# Fitting an antibody to the ribosomal silencing factor RsfS

A tryptophan on a β-strand stands out in this site on RsfS, a ribosomal silencing factor from Pseudomonadota. Around it lie hydrophobic side chains, an acidic loop and a helix bearing two neighbouring tyrosines. The binder is an antibody Fv.

Target sequence: MTDLEHILSSLDDMKGVDITPLDVSTLTSITDHMVIVTGKNTRHTRSMMLALIDLYPSLTCGKPVIEGDDYNEWILVNFGDVIVHIMLAHVRDYYAIEKLWSKDL

Starting design: VH: QVQLVQSGAEVKKPGSSVKVSCRASGGNFRLAEYSWVRQAPGQGLEWMGGIIPLFGTTHYAQKFQGRVTITADASTSTAYMELSSLRSEDTAVYYCARKELNLFGRGGSPITHNVYWGQGTLVTVSS VL: AIRMTQSPSSVSASVGDRVTITCRASQSISRYLAWYQQKPGKAPKLLIYSASSLQSGVPSRFSGSGSGTDFTLTISSLQPEDFATYYCQQEYVLPVTFGPGTKVDIK

Modelled complex:
């Protein structure tokens, strides 16, 4: 399984909502994939973050770098070639960063 | 140092269109949200819409849906707002604003609160 | 759209006074509220984000509080450069909406 497949499987096992992988390799050289997932509440966003951190022994990359706001409403988990955005619904809806990708690709 | 420089003041007739530019310097043009906010004389601030140039994602206030088009040109680091079917009540100062996004990490938080404003562009609609 | 109101619409104050401005949202916006200062002929300047977080470079005499629907901006000791109009802005849901503004004038 690829690192991306491991990450997507872990988010699904944790009941992440609207798990959306995006190939951004043609848009930027910084990473290959961005994965957007919604958490139901801040306990759920944190739980998904912790599950992703625990994946690193099964991945070809090292431990991820974690960034976030002070309240776990938007968490960024950076594996290098894959960057995961874990967001509450209202945050994801406000920024709508993935809104047009599937239509334009 | 991020700076936003807008195009100059314009005088327009009712029924015409105006396209205001907002040139960004400094920072990464594509890793931000560019919003347009207007202010009629003696009035408050009114959000019109915005764009994230990296993905081309746009969103518009319902009031302006169908009359406003927001675009971005990464090759010139310039955001644009075009307002059509102009009316006298569209007379206002139009501001662009840039909110930085940390979509790929290395900023400590995905939400940054660095907000930069252009100098404003006066658009006067008169017959 | 979330309606934002502010109180008072204007206040006349002296240098050194404590000034309190309130902002109310028509529904809960959690802590997703910003305060802006605007002087005539100038673009707005961000003072407070996330209800209570002070923007870099903003004097500590400015403070924000509140969550949910009721928010407060406080200027602990008004300075000559603080005479301006102050706007609250919600960032919880689109469309972004601003309060009508509170003008702080010299007495």
């Amino acid at each position: 399984m690829t690192d991306l497949e491991h990450i997507l499987s872990s988010l699904d096992d944790m009941k992440g909502v609207d798990i959306t992988p995006l190939d951004v390799s043609t848009l930027t050289s910084i990473t290959d994939h961005m994965v957007i997932v919604t958490g139901k509440n801040t306990r759920h966003t944190r739980s998904m973050m912790l599950a992703l951190i625990d994946l690193y022994p099964s991945l070809t990359c090292g431990k991820p770098v974690i960034e976030g706001d002070d309240y776990n409403e938007w968490i960024l988990v950076n594996f290098g070639d894959v960057i995961v955005h874990i967001m509450l619904a209202h945050v994801r809806d406000y920024y709508a960063i993935e809104k047009l990708w599937s239509k334009d690709l | 140092q991020v700076q936003l420089v807008q195009s100059g003041a314009e005088v327009k007739k009712p029924g015409s269109s105006v396209k205001v530019s907002c040139r960004a310097s400094g920072g990464n043009f594509r890793l931000a949200e560019y919003s347009w906010v207007r202010q009629a004389p003696g009035q408050g601030l009114e959000w019109m819409g915005g764009i994230i140039p990296l993905f081309g994602t746009t969103h518009y206030a319902q009031k302006f849906q169908g009359r406003v088009t927001i675009t971005a040109d990464a090759s010139t680091s310039t955001a644009y707002m075009e307002l059509s079917s102009l009316r006298s009540e569209d007379t206002a100062v139009y501001y662009c604003a840039r909110k930085e996004l940390n979509l790929f990490g290395r900023g400590g938080s995905p939400i940054t609160h660095n907000v930069y404003w252009g100098q404003g562009t006066l658009v006067t609609v008169s017959s | 759209a979330i309606r934002m109101t502010q109180s008072p619409s204007s206040v006349s104050a002296s240098v050194g006074d404590r000034v309190t401005i309130t902002c109310r949202a028509s529904q809960s916006i959690s802590r997703y509220l910003a305060w802006y200062q605007q002087k005539p002929g100038k673009a707005p300047k961000l003072l407070i984000y996330s209800a209570s977080s002070l923007q870099s470079g903003v004097p500590s005499r400015f403070s924000g509080s509140g969550s949910g629907t009721d928010f407060t901006l406080t200027i602990s000791s008004l300075q000559p450069e603080d005479f301006a109009t102050y706007y609250c802005q919600q960032e919880y849901v689109l469309p972004v909406t601003f309060g009508p503004g509170t003008k702080v004038d010299i007495k």

Every structure and outcome here comes from prediction, and none has been measured. Numbering runs sequentially along each chain, without an antibody numbering scheme. Each mutant is compared with the baseline, the best design so far.

At the start, the heavy-chain CDR-H3 loop lies against that tryptophan, target W74, and hydrogen-bonds to target E67. The light chain meets target E73, H90 and Y94.

## 1. Heavy-chain L103

What does L to F at position 103 do in CDR-H3? The mutant scores far below the baseline. Leucine packs against target W74 and H85, with its backbone hydrogen-bonded to H85. Phenylalanine yields no reliable complex, perhaps because its rigid ring fits the space poorly.

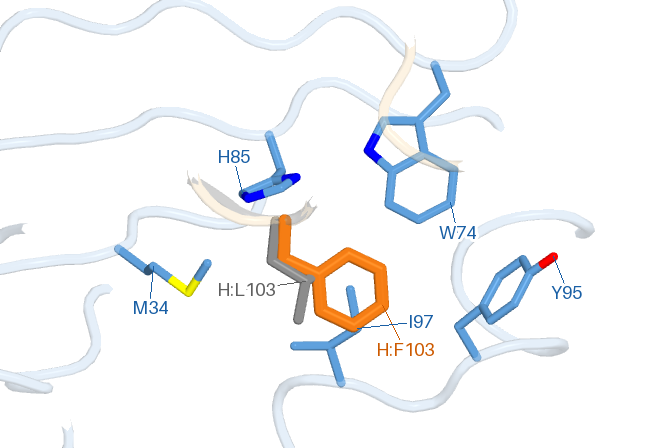
Heavy-chain L to F at position 103, with the old side chain gray, the new one orange and target residues, including W74 and H85, blue. Each close-up shows one of several predicted models, with close polar atoms joined by dashes; the description keeps to bonds found in a majority of the models.

## 2. Heavy-chain S109

Can the same loop take S to I at position 109? This mutant also falls far below the baseline. Serine only grazes target E67, G68 and D69, and with isoleucine the model finds no dependable placement. A branched hydrocarbon may be ill suited to this acidic stretch.

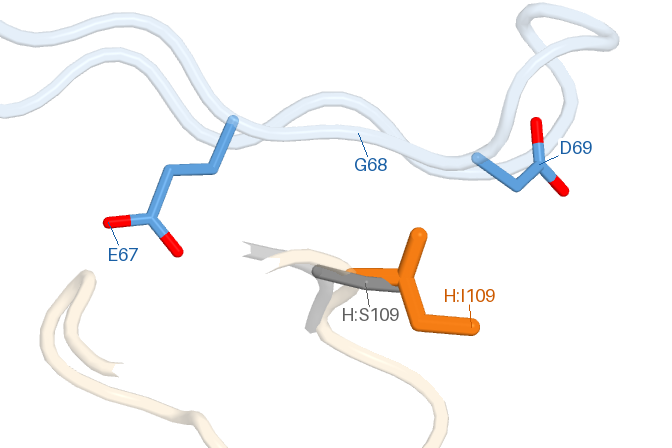
Heavy-chain S to I at position 109, beside target E67, G68 and D69.

## 3. Heavy-chain G105

How does G to N at position 105 fare in CDR-H3? It scores far below the baseline. Glycine brushes target E67 and L76, while the asparagine mutant cannot be docked with confidence. The loop may rely on glycine's small size or backbone freedom.

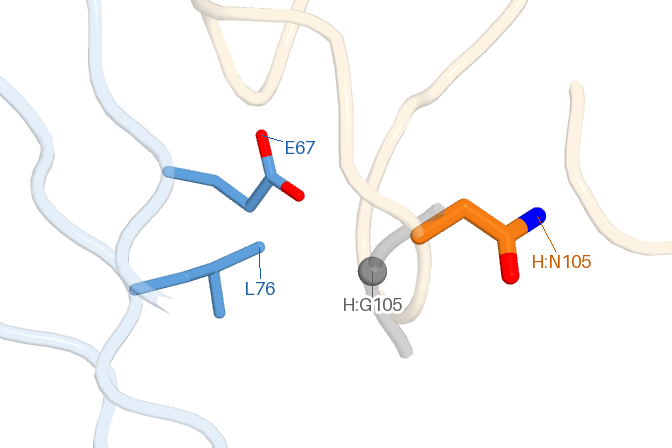
Heavy-chain G to N at position 105, near target E67 and L76.

## 4. Heavy-chain I52 and light-chain Y32

What if I to L at position 52 in CDR-H2 accompanies Y to H at position 32 in CDR-L1? Together they score below the baseline. Leucine rests on target Y95, which isoleucine only skims. Histidine keeps tyrosine's hydrogen bond to target E73 but loses its packing on H90, and light-chain R31 loses its salt bridge to E73. Neither substitution can be blamed individually.

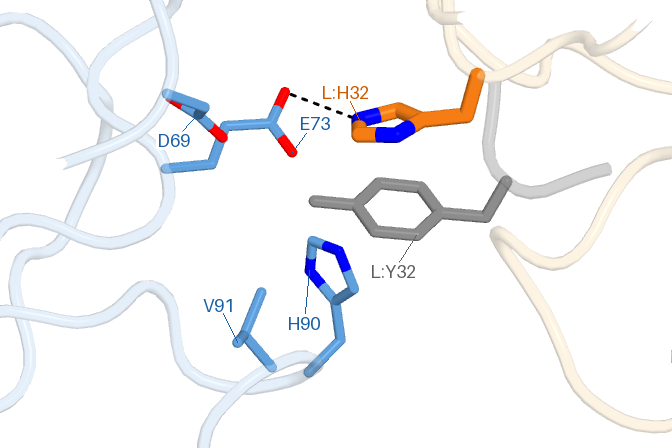
Light-chain Y to H at position 32, with target E73 and H90.

## 5. Heavy-chain P110

Where does P to N at position 110, in CDR-H3, leave the design? It scores below the baseline. Proline packs against target G68 and W74, whereas asparagine merely brushes D70, and the light-chain R31 salt bridge disappears. Proline probably supplies both a nonpolar face and a stiff backbone.

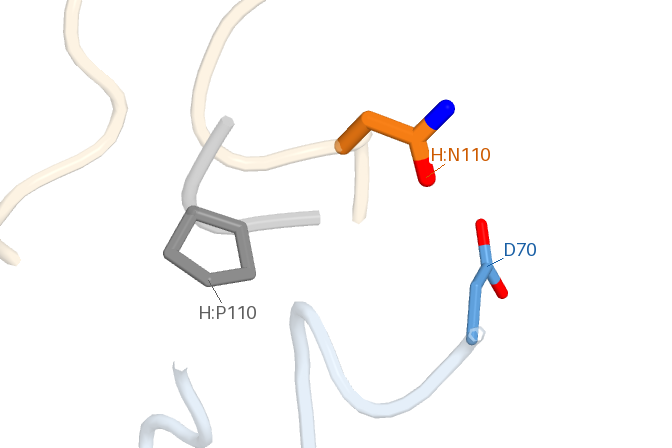
Heavy-chain P to N at position 110, near target D70, with the old binder laid onto the new pose.

## 6. Heavy-chain L101

Does CDR-H3 notice L to I at position 101? It does, scoring below the baseline. Both isomers pack on target Y95, but heavy-chain N102 loses its hydrogen bond to E67 and heavy-chain L103 trades packing on H85 for I97. Branching closer to the backbone may nudge the loop.

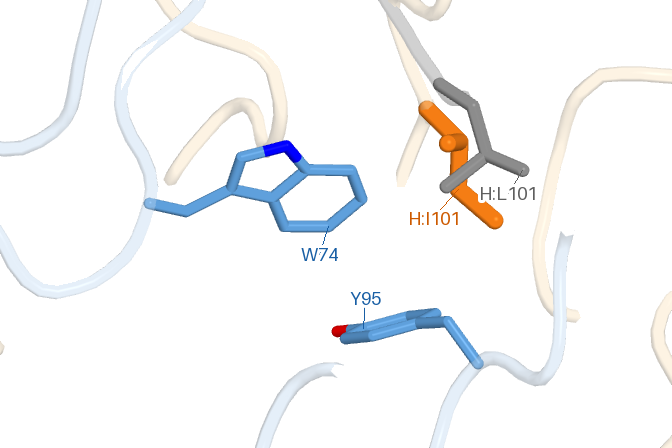
Heavy-chain L to I at position 101, with target W74 and Y95.

## 7. Heavy-chain F104

What follows from F to Y at position 104 in CDR-H3? The mutant lands far below the baseline. Phenylalanine sits among target T28, I30, T31, M34 and I83, while tyrosine gives no trustworthy pose. This largely nonpolar pocket may lack room or a partner for the added hydroxyl.

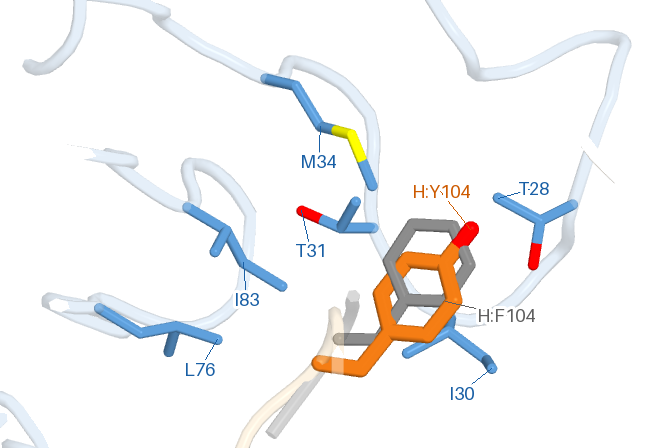
Heavy-chain F to Y at position 104, among target T28, I30, T31, M34 and I83.

## 8. Heavy-chain G108 and P110

How does CDR-H3 respond to G to H at position 108 with P to S at position 110? The pair scores far below the baseline. Glycine's backbone bonds to target E67 and proline covers G68 and W74, but the mutant has no convincing pose. Either substitution, or both, could be reshaping the loop.

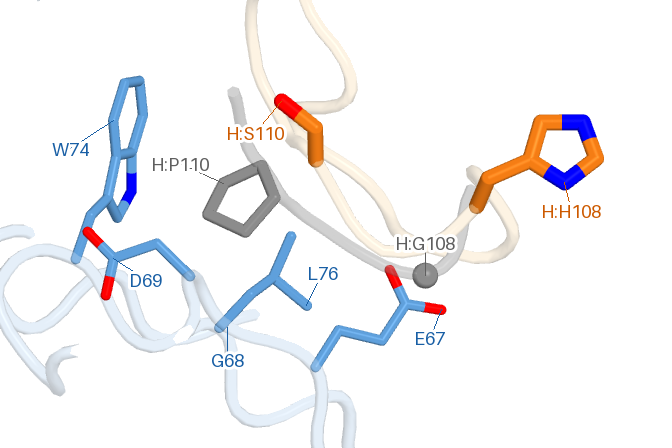
Heavy-chain G to H at position 108 and P to S at position 110, laid onto the earlier pose beside target E67, G68 and W74.

## 9. Heavy-chain G108

And G to Y at position 108 by itself? This scores below the baseline. Tyrosine makes a hydrogen bond to target D70, but glycine's backbone bond to E67 is gone. The new bond apparently fails to compensate for putting a bulky residue here.

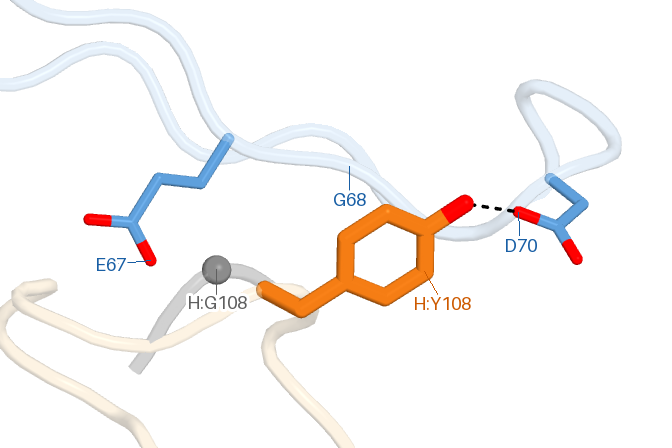
Heavy-chain G to Y at position 108, with target E67, G68 and D70.

## 10. Heavy-chain N114

What comes of N to F at position 114, near the end of CDR-H3? The mutant scores above the baseline and replaces it. Neither residue steadily touches the target. Elsewhere, heavy-chain E33 gains hydrogen bonds to target Y94 and Y95, while heavy-chain N102 lets go of E67 and light-chain R31 loses its salt bridge. The effect seems indirect, perhaps through how the loop is supported.

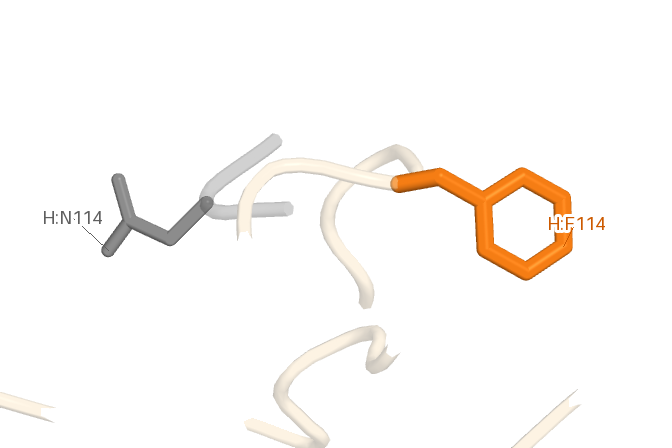
Heavy-chain N to F at position 114, with the old binder laid onto the new pose and no target residue close enough to draw.

## 11. Heavy-chain L103

How does L to F at position 103 behave on the new baseline? Again it scores far below. Like leucine, phenylalanine packs on target W74 and I97 and keeps the backbone bond to H85. However, the pose shifts and heavy-chain E33 loses its hold on Y94 and Y95. The ring may fit only by displacing the antibody.

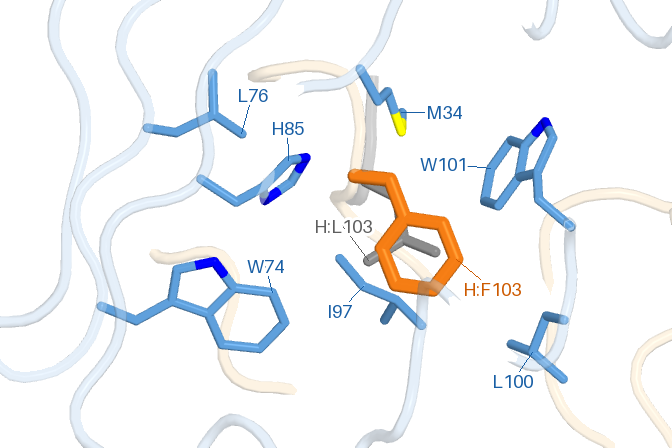
Heavy-chain L to F at position 103, with target W74, H85 and I97.

## 12. Heavy-chain E33

What about E to L at position 33, in CDR-H1? It scores above the baseline and is carried forward. Glutamate hydrogen-bonds to target Y94 and Y95, which leucine only grazes. The pose moves: heavy-chain K99 now bonds to Y95, while heavy-chain R30 and F55 reach target L27. These new contacts, or relief from burying a charge, may outweigh the lost bonds.

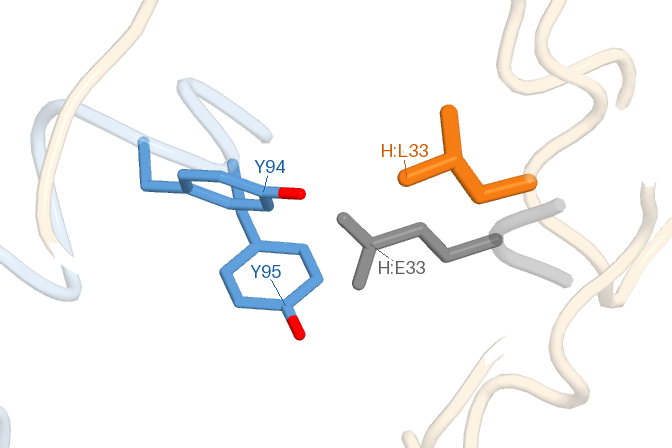
Heavy-chain E to L at position 33, beside target Y94 and Y95.

## 13. Light-chain V93

Does V to S at position 93 matter in CDR-L3? The mutant scores about level with the baseline, which stays. Valine skims target H90 and Y94, and serine skims only Y94. Such a peripheral side chain probably contributes little.

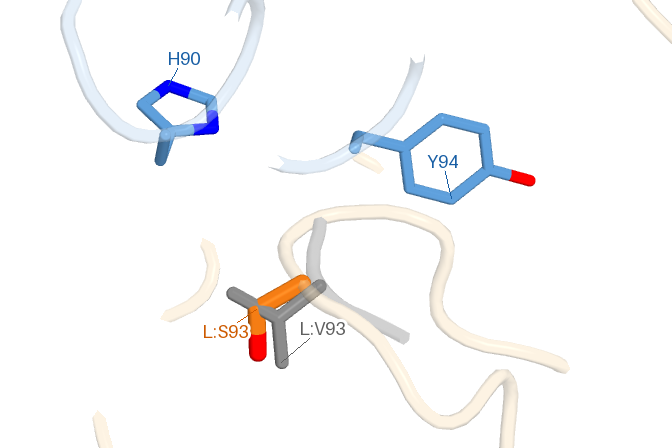
Light-chain V to S at position 93, near target H90 and Y94.

## 14. Light-chain E91

What happens with E to D at position 91, also in CDR-L3? It roughly ties with the baseline and is not kept. Both acids pack against target Y94 and hydrogen-bond to it, so either length seems adequate. Added heavy-chain contacts with Y94 and Y95 bring no clear gain.

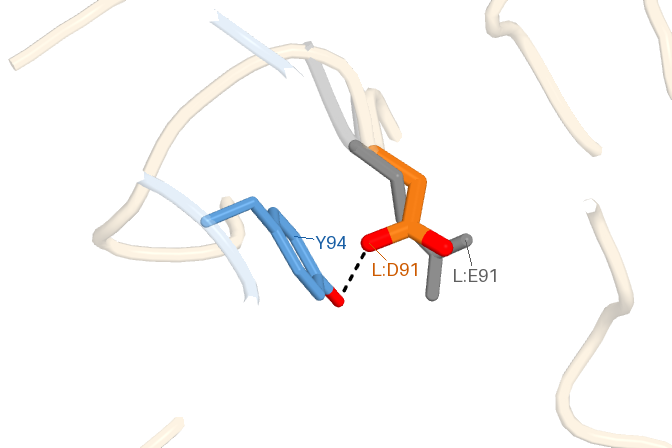
Light-chain E to D at position 91, with target Y94.

## 15. Heavy-chain G105

Is G to N at position 105 any different on this baseline? It still scores below, though by less. Asparagine packs against target E67, L76 and N78 and hydrogen-bonds to N78. Meanwhile, heavy-chain F104 loses its backbone bond to N78, and R106 and G108 lose theirs to E67, although G107 gains one. The side chain seems to gain contacts at the backbone's expense.

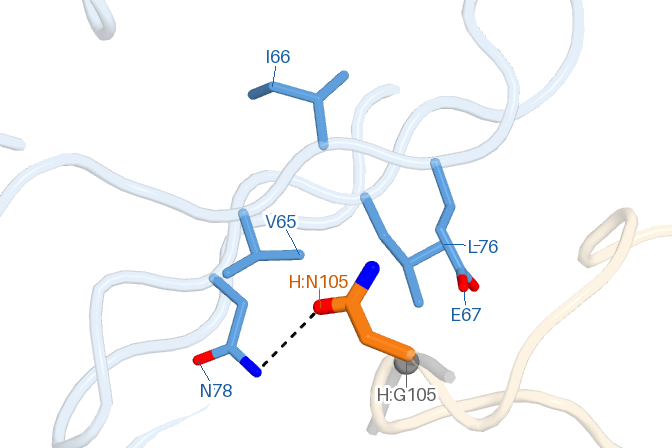
Heavy-chain G to N at position 105, with target E67, L76 and N78.

## 16. Heavy-chain T57

What does T to V at position 57 change in CDR-H2? The mutant scores about even with the baseline and is set aside. Threonine brushes target Y95, A96 and W101, while valine packs on I97 and K99. A methyl in place of the hydroxyl suits these hydrocarbon surfaces, yet makes little difference.

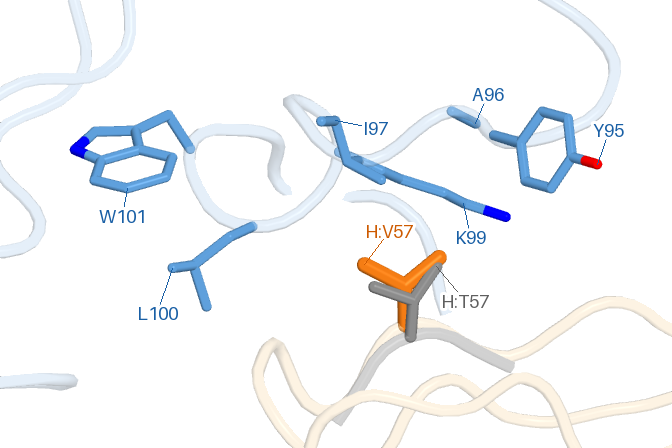
Heavy-chain T to V at position 57, with target A96, I97 and K99.

## 17. Heavy-chain T57 and F104

What if T to V at position 57 comes with F to L at position 104? The combination scores above the baseline, and both are kept. Valine rests on target I97. Leucine retains phenylalanine's packing on T28 and I30 but gives up T31, M34, I83 and the backbone bond to N78. Heavy-chain G107 gains a backbone bond to E67, so a smaller residue may let the loop settle. Since valine alone is neutral, leucine appears to matter, but it may need valine's help.

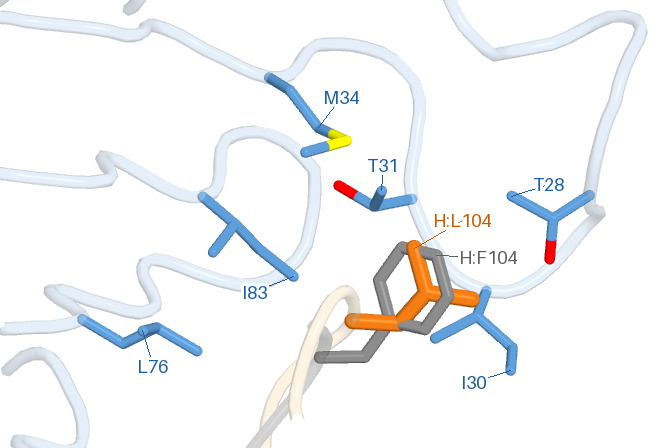
Heavy-chain F to L at position 104, among target T28, I30, M34 and I83.

## What RsfS wants from a binder

This last mutant is the best overall and scores far above the starting design. It carries heavy-chain L33, V57, L104 and F114.

Final design: VH: QVQLVQSGAEVKKPGSSVKVSCRASGGNFRLALYSWVRQAPGQGLEWMGGIIPLFGVTHYAQKFQGRVTITADASTSTAYMELSSLRSEDTAVYYCARKELNLLGRGGSPITHFVYWGQGTLVTVSS VL: AIRMTQSPSSVSASVGDRVTITCRASQSISRYLAWYQQKPGKAPKLLIYSASSLQSGVPSRFSGSGSGTDFTLTISSLQPEDFATYYCQQEYVLPVTFGPGTKVDIK

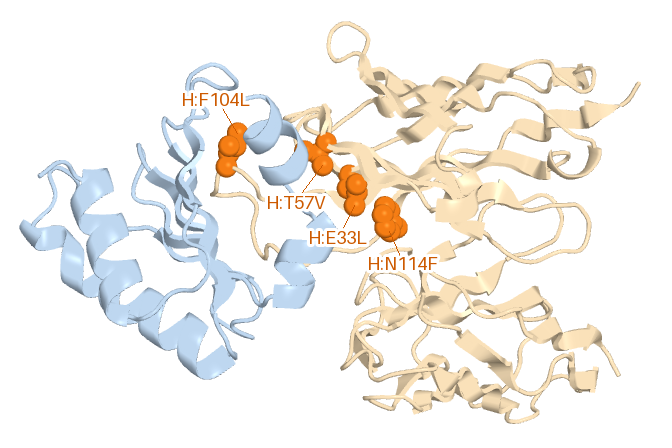
The whole final complex, with the target pale blue, the binder pale orange and side chains that differ from the start as orange spheres.

The predictions favor a closely fitted heavy-chain CDR-H3: leucine at 101 against target Y95, leucine at 103 against W74 and I97, proline at 110 on W74, and a nonpolar residue at 104 by T28 and I30. Glycines at 105 and 108 and serine at 109 appear to suit the backbone's approach to target E67. Away from the target, phenylalanine is preferred to asparagine at 114.

Around that loop, the models favor heavy-chain L33 beside target Y95, with heavy-chain F55 covering L27, M34 and I97. On the light chain, R31 and Y32 meet target E73, and either acid at 91 serves Y94.

The predictions disfavor phenylalanine at heavy-chain 103, tyrosine at 104, isoleucine at 101, replacing P110, and added bulk at 105, 108 or 109. A new hydrogen bond is not expected to help if making it disturbs the loop's fit.